# Minibinder design against an MmcQ/YjbR family protein

The target was an MmcQ/YjbR family DNA-binding protein from Actinomycetes, or possibly one domain of it.

Target sequence: MSGTSWGDRPSYKVRGKAFVIYREPRPDADDEATGERMDDVVVFSTPDDETKRALIESDGPWFTTPHFDGYRAVLLRLRNLGAVTRDELAEVVTDAWLARAPERLAKEFLAEGSGG

Starting binder: MSFFELFRSLTGETLEDYELLLRFFLAFLSEPSDDSSPSERKAQFLRFVREFMREKGIEEEEQ

This is the structural model for those sequences.
């Protein structure tokens, strides 16, 4: 049984580049307190190191592991999704997409959003 | 109403519902099989969000 609602682990891509990944359980993501191998981890790209650090250092459920050192990405356990506000979730997902989207598509997205 | 304002109005009564909303958002941002523009994808997402909210009884109904 997986830790996701539907038992699958999709990758979400823009032009072949994953911006959000439902991660396979891996030894680098064992819960230190319980020894549990996390099976509900989703990985979100971040646009820069400052965004990653802000999320990791916040009071929210965002975290990283040593495996993700050097990657602009933050992790979330789905069991903790309720601790993320809708505003923050929309912002993080949009930032993840923009971080991976080709510049042309990113500009079109931003122009449409700003133009109303 | 902006895309972000509508998404912010969503509520999930369960973690399953909240994850479903997340998956809808991710799916509509993902590259489709056709060449839909970002504007068209945004419009499609907003329509599905409104339908989802209406189905769950979250959105205030018109008088």
């Amino acid at each position: 049984m997986s830790g996701t609602s539907w038992g699958d682990r999709p990758s979400y891509k823009v032009r072949g580049k994953a911006f959000v990944i439902y991660r396979e359980p891996r030894p680098d993501a064992d819960d230190e307190a319980t020894g549990e191998r996390m099976d509900d981890v989703v990985v979100f790209s971040t646009p820069d190191d400052e965004t990653k650090r802000a999320l990791i250092e916040s009071d929210g459920p965002w975290f990283t592991t040593p495996h993700f050192d050097g990657y602009r990405a933050v992790l979330l356990r789905l069991r903790n999704l309720g601790a993320v506000t809708r505003d923050e979730l929309a912002e993080v997902v949009t930032d993840a997409w923009l971080a991976r989207a080709p510049e042309r598509l990113a500009k079109e997205f931003l122009a449409e959003g700003s133009g109303g | 109403m902006s895309f972000f304002e509508l998404f912010r109005s969503l509520t999930g009564e369960t973690l399953e519902d909240y994850e479903l909303l997340l998956r809808f958002f991710l799916a509509f941002l993902s590259e489709p099989s056709d060449d839909s523009s970002p504007s068209e994808r945004k419009a499609q997402f907003l329509r599905f969000v409104r339908e989802f909210m209406r189905e769950k009884g979250i959105e205030e109904e018109e008088q």

Nothing here was measured: the structures were predicted, and every binding outcome was inferred from them.

## 1. Thr11→Pro/Pro32→Ile

In the binder's loops, Thr11 grazed target Arg86 and Pro32 made no lasting contact. The predicted effect on affinity was beneficial, and this mutant became the working design.

Pro11 still only grazed the target, but Ile32 packed against target Trp97 and Leu105, and binder Asp34 gained a salt bridge to target Arg15. The added hydrophobic packing probably helped, though neither replacement was tested alone.

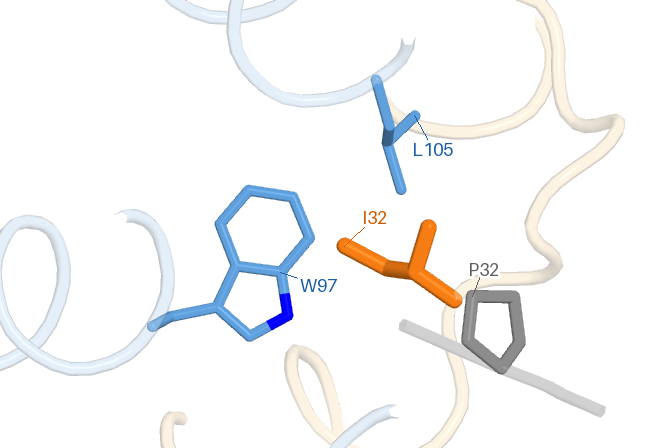
Pro32→Ile beside target Trp97 and Leu105, with the old side chain gray, the new one orange and target residues blue. Dashes in these pictures mark polar contacts in a single prediction; the text counts only contacts that most of the models share.

## 2. Glu19→Ala/Phe25→Tyr

In helix 2, Glu19 hydrogen-bonded to target Ser5 and Tyr22 and lay against Trp6 and Leu78; binder Phe25 touched target Val93. In the model, the mutant appeared to bind no better or worse, and the working design stood.

Ala19 kept only target Trp6, while Tyr25 added a hydrogen bond to target Thr94. Either the glutamate's bonds were worth little, or the tyrosine offset their loss.

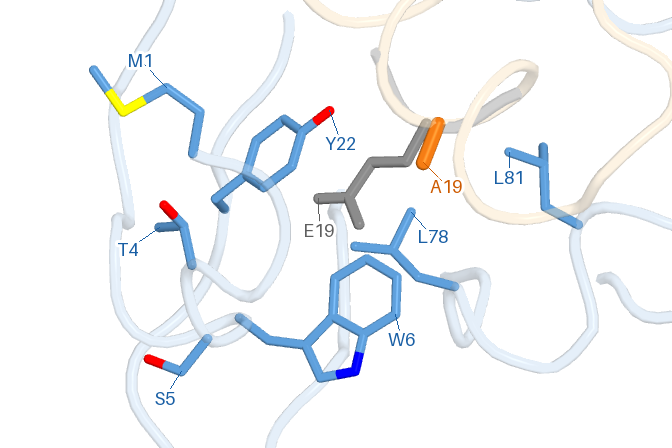
Glu19→Ala with target Ser5, Trp6, Tyr22 and Leu78.

## 3. Leu26→Ala/Ser30→Ala

Further along helix 2, Leu26 sat among target Tyr12, Phe19, Val20 and Val93, while Ser30 brushed the same area. Incorporating both alanines was not expected to alter affinity, and neither was kept.

Ala26 retained only target Tyr12, but binder Ala27 and Ala30 reached target Tyr12 and Phe19, respectively, perhaps compensating.

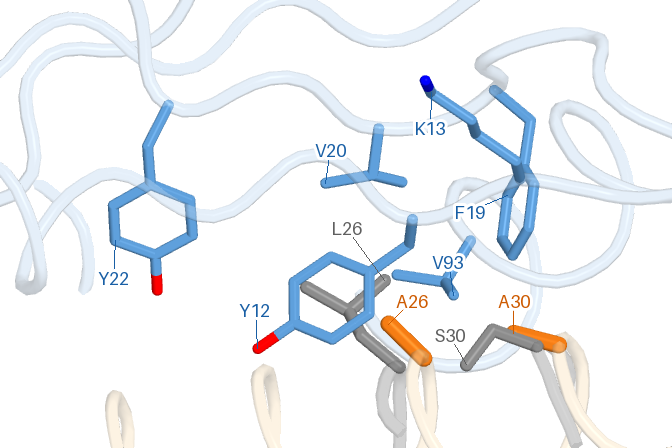
Leu26→Ala/Ser30→Ala with target Tyr12, Lys13, Phe19, Val20 and Val93.

## 4. Met1→Arg/Leu26→Ala

Binder Met1 had no stable partner, and Leu26 occupied the hydrophobic patch around target Phe19. These replacements left predicted binding where it was and were not retained.

Arg1 stayed free, and Ala26 again touched only target Tyr12. Binder Arg23 and Ser30 picked up contacts on the patch, again suggesting that neighbors could cover for the leucine.

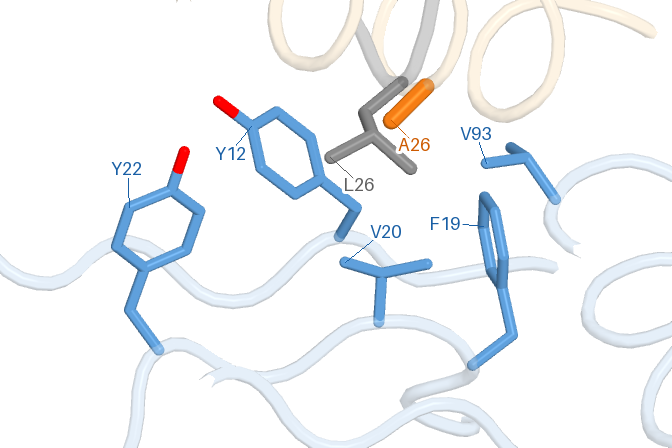
Leu26→Ala with target Tyr12, Phe19, Val20 and Val93.

## 5. Glu16→Asp/Glu19→Ile

Both helix 2 glutamates leaned on target Trp6, and Glu19 also bonded to target Ser5 and Tyr22. No effect on affinity was predicted, so the working design was unchanged.

Asp16 lost target Trp6, whereas Ile19 packed against it and target Leu78 without hydrogen bonds. Nonpolar contact seemed an adequate substitute at position 19.

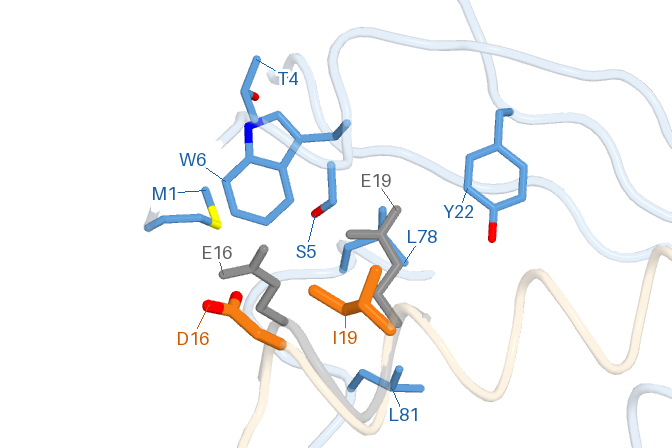
Glu16→Asp/Glu19→Ile with target Met1, Trp6, Tyr22 and Leu78.

## 6. Phe3→Tyr/Glu19→Met

Phe3, in helix 1, rested on target Phe109, and Glu19 made its hydrogen bonds beside target Trp6. The modelled mutant appeared better at binding and became the working design.

Tyr3 added packing and a hydrogen bond to target Glu112, while Met19 spanned target Trp6, Leu78 and Leu81. Flexible methionine may have fitted this nonpolar surface better than alanine or isoleucine, but the tyrosine could equally explain the gain.

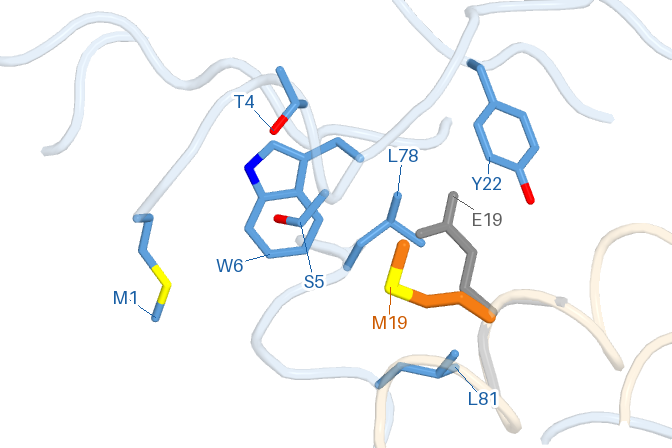
Glu19→Met with target Trp6, Leu78 and Leu81.

## 7. Phe4→Tyr/Arg41→Asn

Phe4, in helix 1, contacted target Ala90, Thr94, Phe109 and Gly113. Arg41, in helix 3, touched target Leu105 and formed salt bridges with Glu108 and Glu112. Incorporating the pair was predicted to reduce affinity, and it was dropped.

Tyr4 kept only target Ala90, and Asn41 only hydrogen-bonded to target Glu112. Lost aromatic packing, lost charge pairing or both could have been responsible.

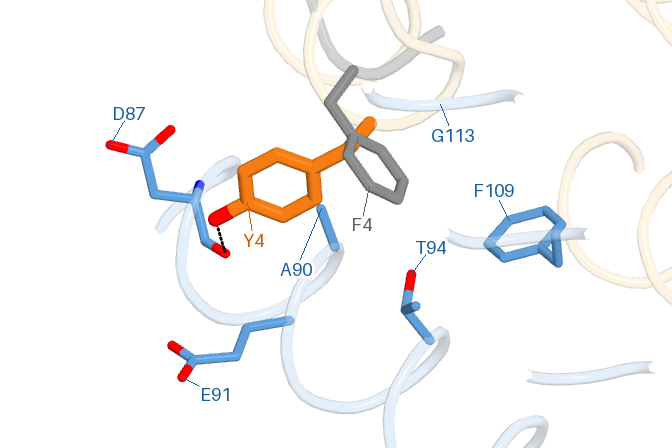
Phe4→Tyr with target Ala90, Thr94, Phe109 and Gly113.

## 8. Phe4→Ile/Pro38→Trp

Phe4 bridged the target helices bearing Thr94 and Phe109, while Pro38, in helix 3, skimmed target Glu112. Placed in the working design, the replacements shifted computed binding unfavorably and were discarded.

Trp38 covered target Glu108, Phe109 and Glu112, but Ile4 reached only Phe109, and binder Tyr3 lost its hold on Glu112. The added bulk apparently could not repay the losses in helix 1.

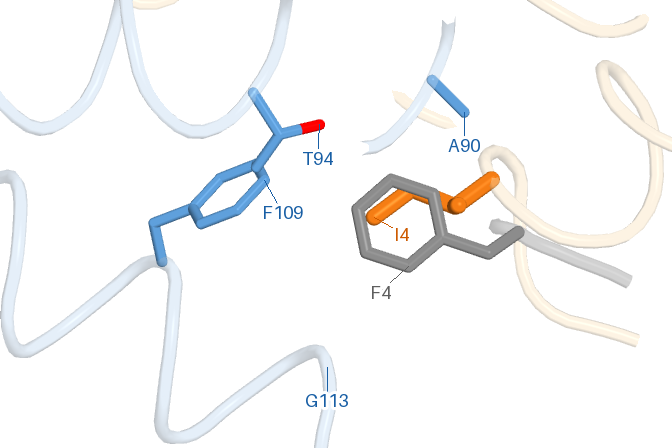
Phe4→Ile with target Ala90, Thr94, Phe109 and Gly113.

## 9. Phe4→Met/Leu21→Asn

Phe4 spanned the same two helices, and Leu21, in helix 2, lay along target Arg86. The predicted effect on affinity was detrimental, and the working design stood.

Met4 touched target Ala90, Glu91 and Thr94 but missed Phe109, and Asn21 scarcely reached target Arg86. Thinner packing at both sites was the likely cost.

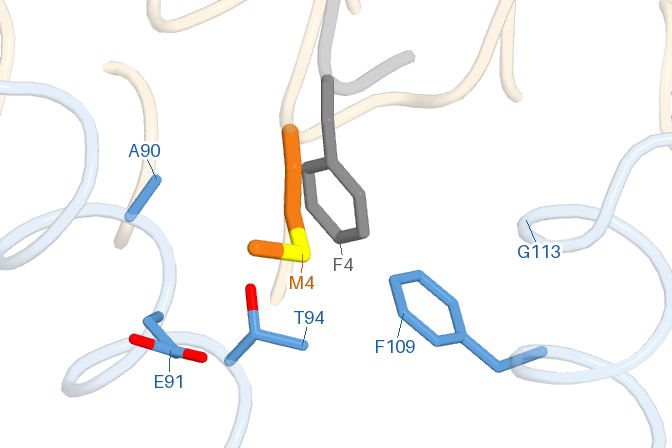
Phe4→Met with target Ala90, Glu91, Thr94 and Phe109.

## 10. Arg8→Ala/Ser9→Ala/Gly12→Ala/Ile58→Arg

Arg8, in helix 1, formed a salt bridge with target Asp87, and loop residue Gly12 grazed target Arg86. Ser9 and Ile58 had no lasting target contacts. In the model, this mutant bound better, and all four replacements were carried forward.

Ala8 packed against target Arg86, and the Ala12 backbone hydrogen-bonded to it. Binder Phe4 gained target Val93 and Leu110. Helix-favoring alanines may have seated helix 1 better, though no single replacement could be credited.

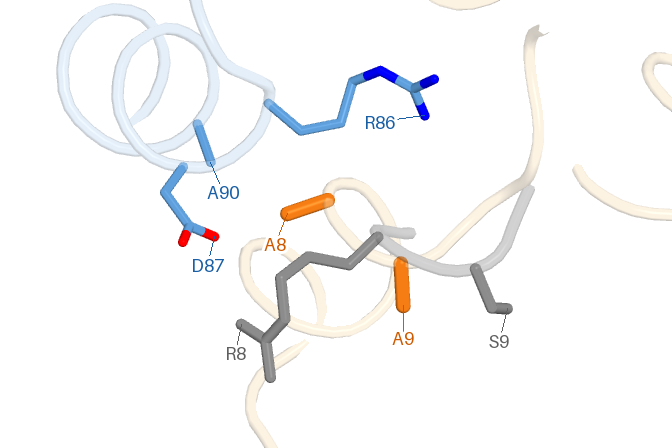
Arg8→Ala/Ser9→Ala with target Arg86, Asp87 and Ala90.

## 11. Tyr18→Gln/Glu59→Ile

Tyr18, in helix 2, touched target Leu81, Gly82, Arg86 and Leu89 and hydrogen-bonded to the backbone from Val84 to Arg86. Glu59, in helix 3, lay off the interface. Incorporating both replacements was expected to boost affinity, and the mutant became the working design.

Gln18 kept only target Leu81, and Ile59 made no stable contact, so local contacts did not explain the gain. A salt bridge gained between binder Arg23 and target Asp8 may have contributed.

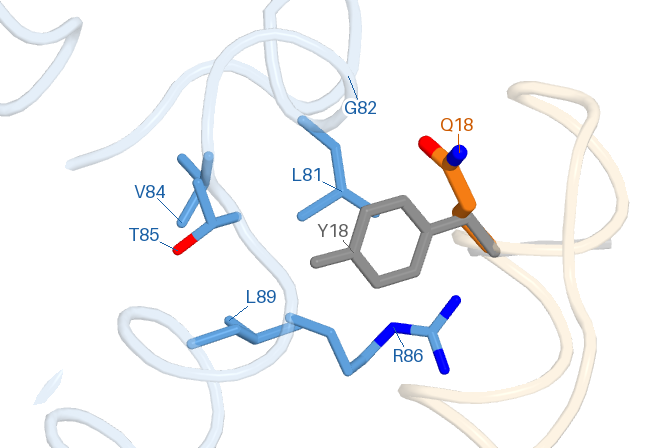
Tyr18→Gln with target Leu81, Gly82, Arg86 and Leu89.

## 12. Met1→Glu/Tyr3→Phe/Leu21→Ile/Ala27→Ser

Met1 shared a backbone hydrogen bond with target Ser114, and Tyr3 lay against target Phe109, Glu112 and Gly113. Leu21 touched target Arg86, and Ala27 brushed target Tyr12. Together, the replacements shifted predicted binding very unfavorably and were dropped.

Ile21 and Ser27 preserved the earlier contacts, but Glu1 lost the backbone bond and Phe3 kept only target Phe109. A looser hold on the target's C-terminal tail was one plausible cause.

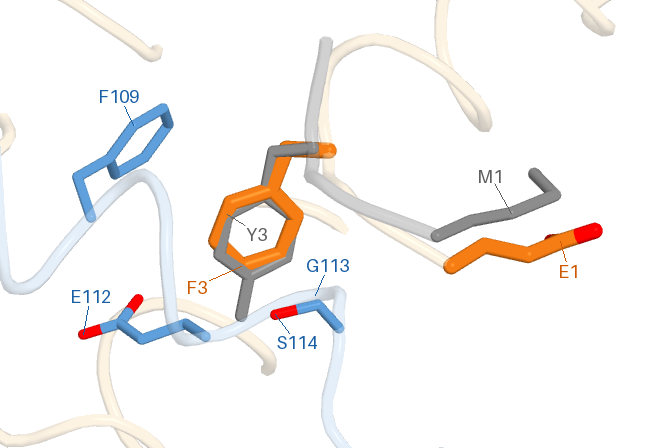
Met1→Glu/Tyr3→Phe with target Phe109, Glu112, Gly113 and Ser114.

## 13. Met19→Glu/Phe25→Met

Met19 rested on target Trp6 and Leu78, and Phe25 on target Val93. The computed effect on affinity was strongly detrimental, and neither replacement was kept.

Glu19 hydrogen-bonded to target Tyr22 but lost Trp6. Met25 spread over target Leu89, Ala90 and Val93, while binder Phe4 slipped off target Thr94 and Phe109. Disturbed packing at both sites probably outweighed the new contacts.

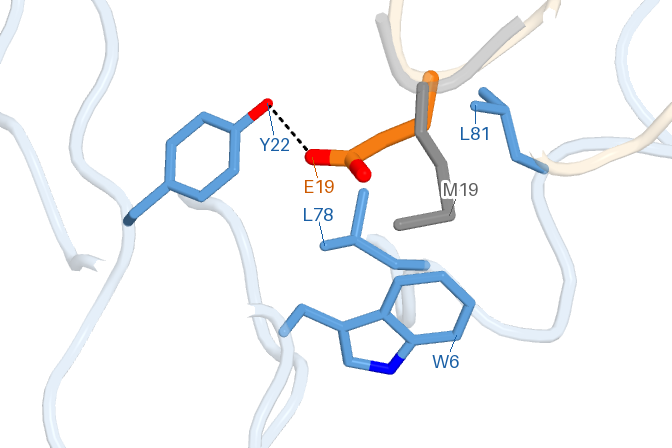
Met19→Glu with target Trp6, Tyr22, Leu78 and Leu81.

## 14. Phe4→Arg/Leu20→Ala

Phe4 now nestled among target Val93, Thr94, Trp97, Phe109 and Leu110, while Leu20, in helix 2, had no stable partner. The modelled mutant appeared worse at binding and was set aside.

Arg4 touched only target Ala90 and Glu91, and Ala20 stayed free. A charged side chain probably could not replace the ring in this largely hydrophobic pocket.

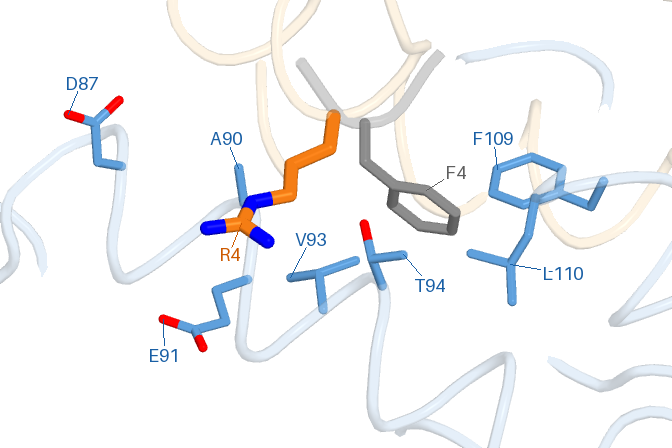
Phe4→Arg with target Ala90, Glu91, Val93, Phe109 and Leu110.

## 15. Phe25→Met/Ser30→Ala

Phe25 contacted target Val93, and Ser30 hydrogen-bonded to the backbone of target Lys13. Incorporating the pair was predicted to reduce affinity, so the working design stood.

Ala30 traded that bond for packing against target Tyr12 and Phe19. Met25 again extended to target Leu89 and Ala90, both of which binder Phe7 lost. Methionine may have crowded helix 1, as in mutant 13.

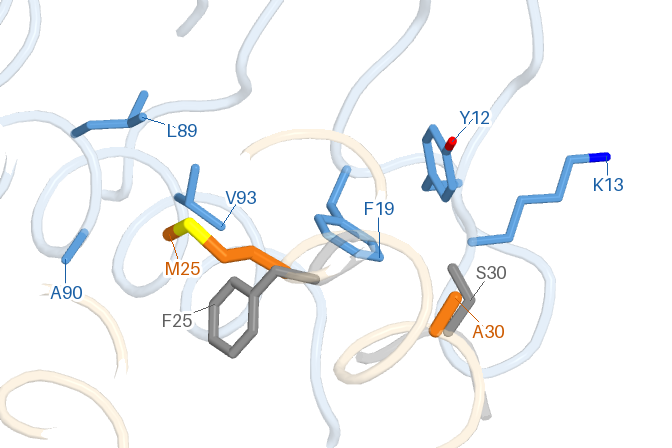
Phe25→Met/Ser30→Ala with target Tyr12, Lys13, Phe19, Leu89, Ala90 and Val93.

## 16. Phe4→His/Ala8→Glu/Met19→Val/Asp34→Lys

Phe4 filled its pocket, Ala8 touched target Arg86, Met19 covered target Trp6 and Leu78, and loop residue Asp34 paired with target Arg15. In the working design, these replacements shifted computed binding unfavorably, and none was retained.

His4 reached only target Ala90, and Val19 hardly met the target. Glu8 bonded through its backbone to target Arg86 but brought like charge near Asp87, and Lys34 lost the salt bridge. Any of these could have contributed.

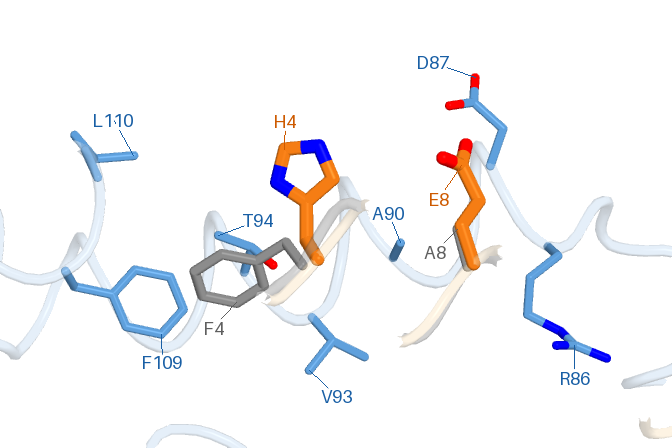
Phe4→His/Ala8→Glu with target Arg86, Asp87, Ala90 and Phe109.

## 17. Phe4→Arg/Met19→Glu

Phe4 occupied the pocket by target Trp97 and Phe109, and Met19 lay on target Trp6 and Leu78. The predicted effect on affinity was detrimental, and the mutant was dropped.

Arg4 moved to target Ala90, Glu91 and Thr94. Glu19 kept the packing and hydrogen-bonded to target Ser5 and Tyr22. The resemblance to mutant 14 suggested that the vacated pocket was the main cost.

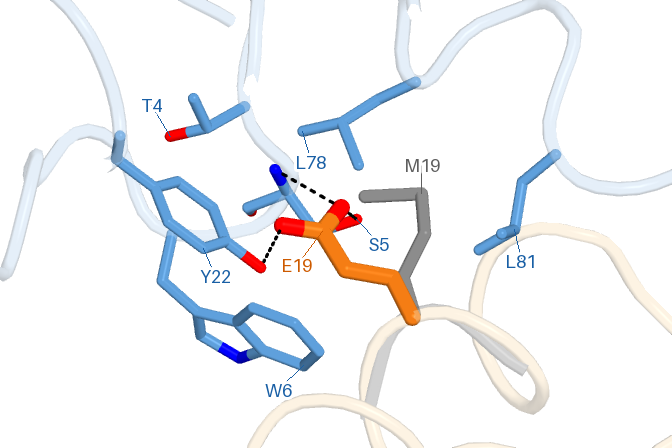
Met19→Glu with target Ser5, Trp6, Tyr22 and Leu78.

## 18. Tyr3→Asn/Phe4→Ser/Leu15→Asp/Ser33→Met

Tyr3 and Phe4 clustered around target Phe109. Leu15, in helix 2, touched target Arg79 and Leu81, and loop residue Ser33 skimmed target Leu105. In the model, the mutant appeared far worse at binding, and it was discarded.

Asn3, Ser4 and Asp15 made no lasting contacts, and Met33 added little. The small polar side chains probably stripped away hydrophobic anchoring on two helices at once.

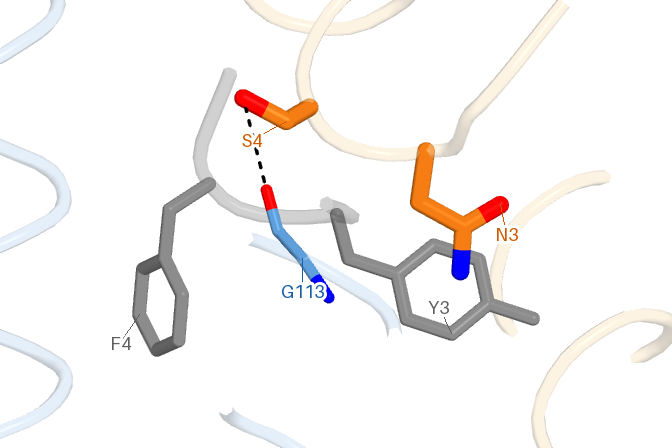
Tyr3→Asn/Phe4→Ser with target Gly113.

## The final design and what the target wanted

Mutant 11 was the best overall, with a confidently modelled interface and far better predicted binding than the starting binder. It combined the replacements of mutants 1, 6, 10 and 11.

Final binder: MSYFELFAALPAETLEDQMLLLRFFLAFLSEISDDSSPSERKAQFLRFVREFMREKGRIEEEQ

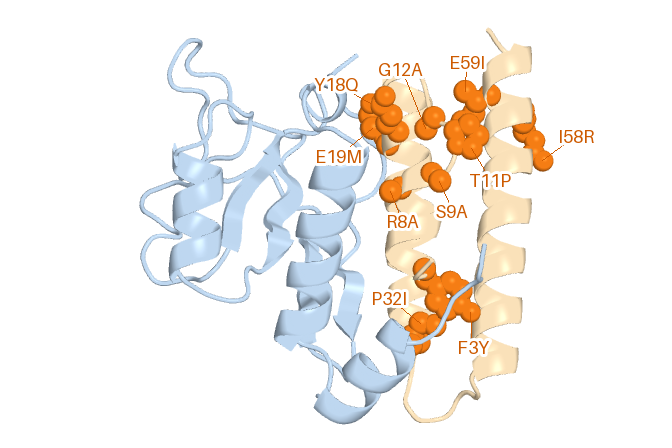
The final complex, with the target pale blue, the binder pale orange and side chains that differ from the start as orange spheres.

The predictions most consistently favored phenylalanine at binder position 4, in the pocket around target Val93, Trp97 and Phe109. Every mutant replacing it fared worse, although each carried other replacements. They also favored Tyr3 against the target's tail, hydrophobic Ile32 on target Trp97 and Leu105, aromatic Phe25 on target Val93, and long, nonpolar Met19 beside target Trp6. Complementary charges accompanied this packing: binder Arg23 paired with target Asp8, binder Asp34 with target Arg15, and binder Arg41 with target Glu108 and Glu112.

Binder positions 8, 18 and 26 tolerated smaller side chains, so extensive contact did not always mark an essential residue. The predictions disfavored combinations that put small polar residues at positions 3, 4 and 15, charge at 4 or methionine at 25, and those that removed the salt bridges at 34 or 41.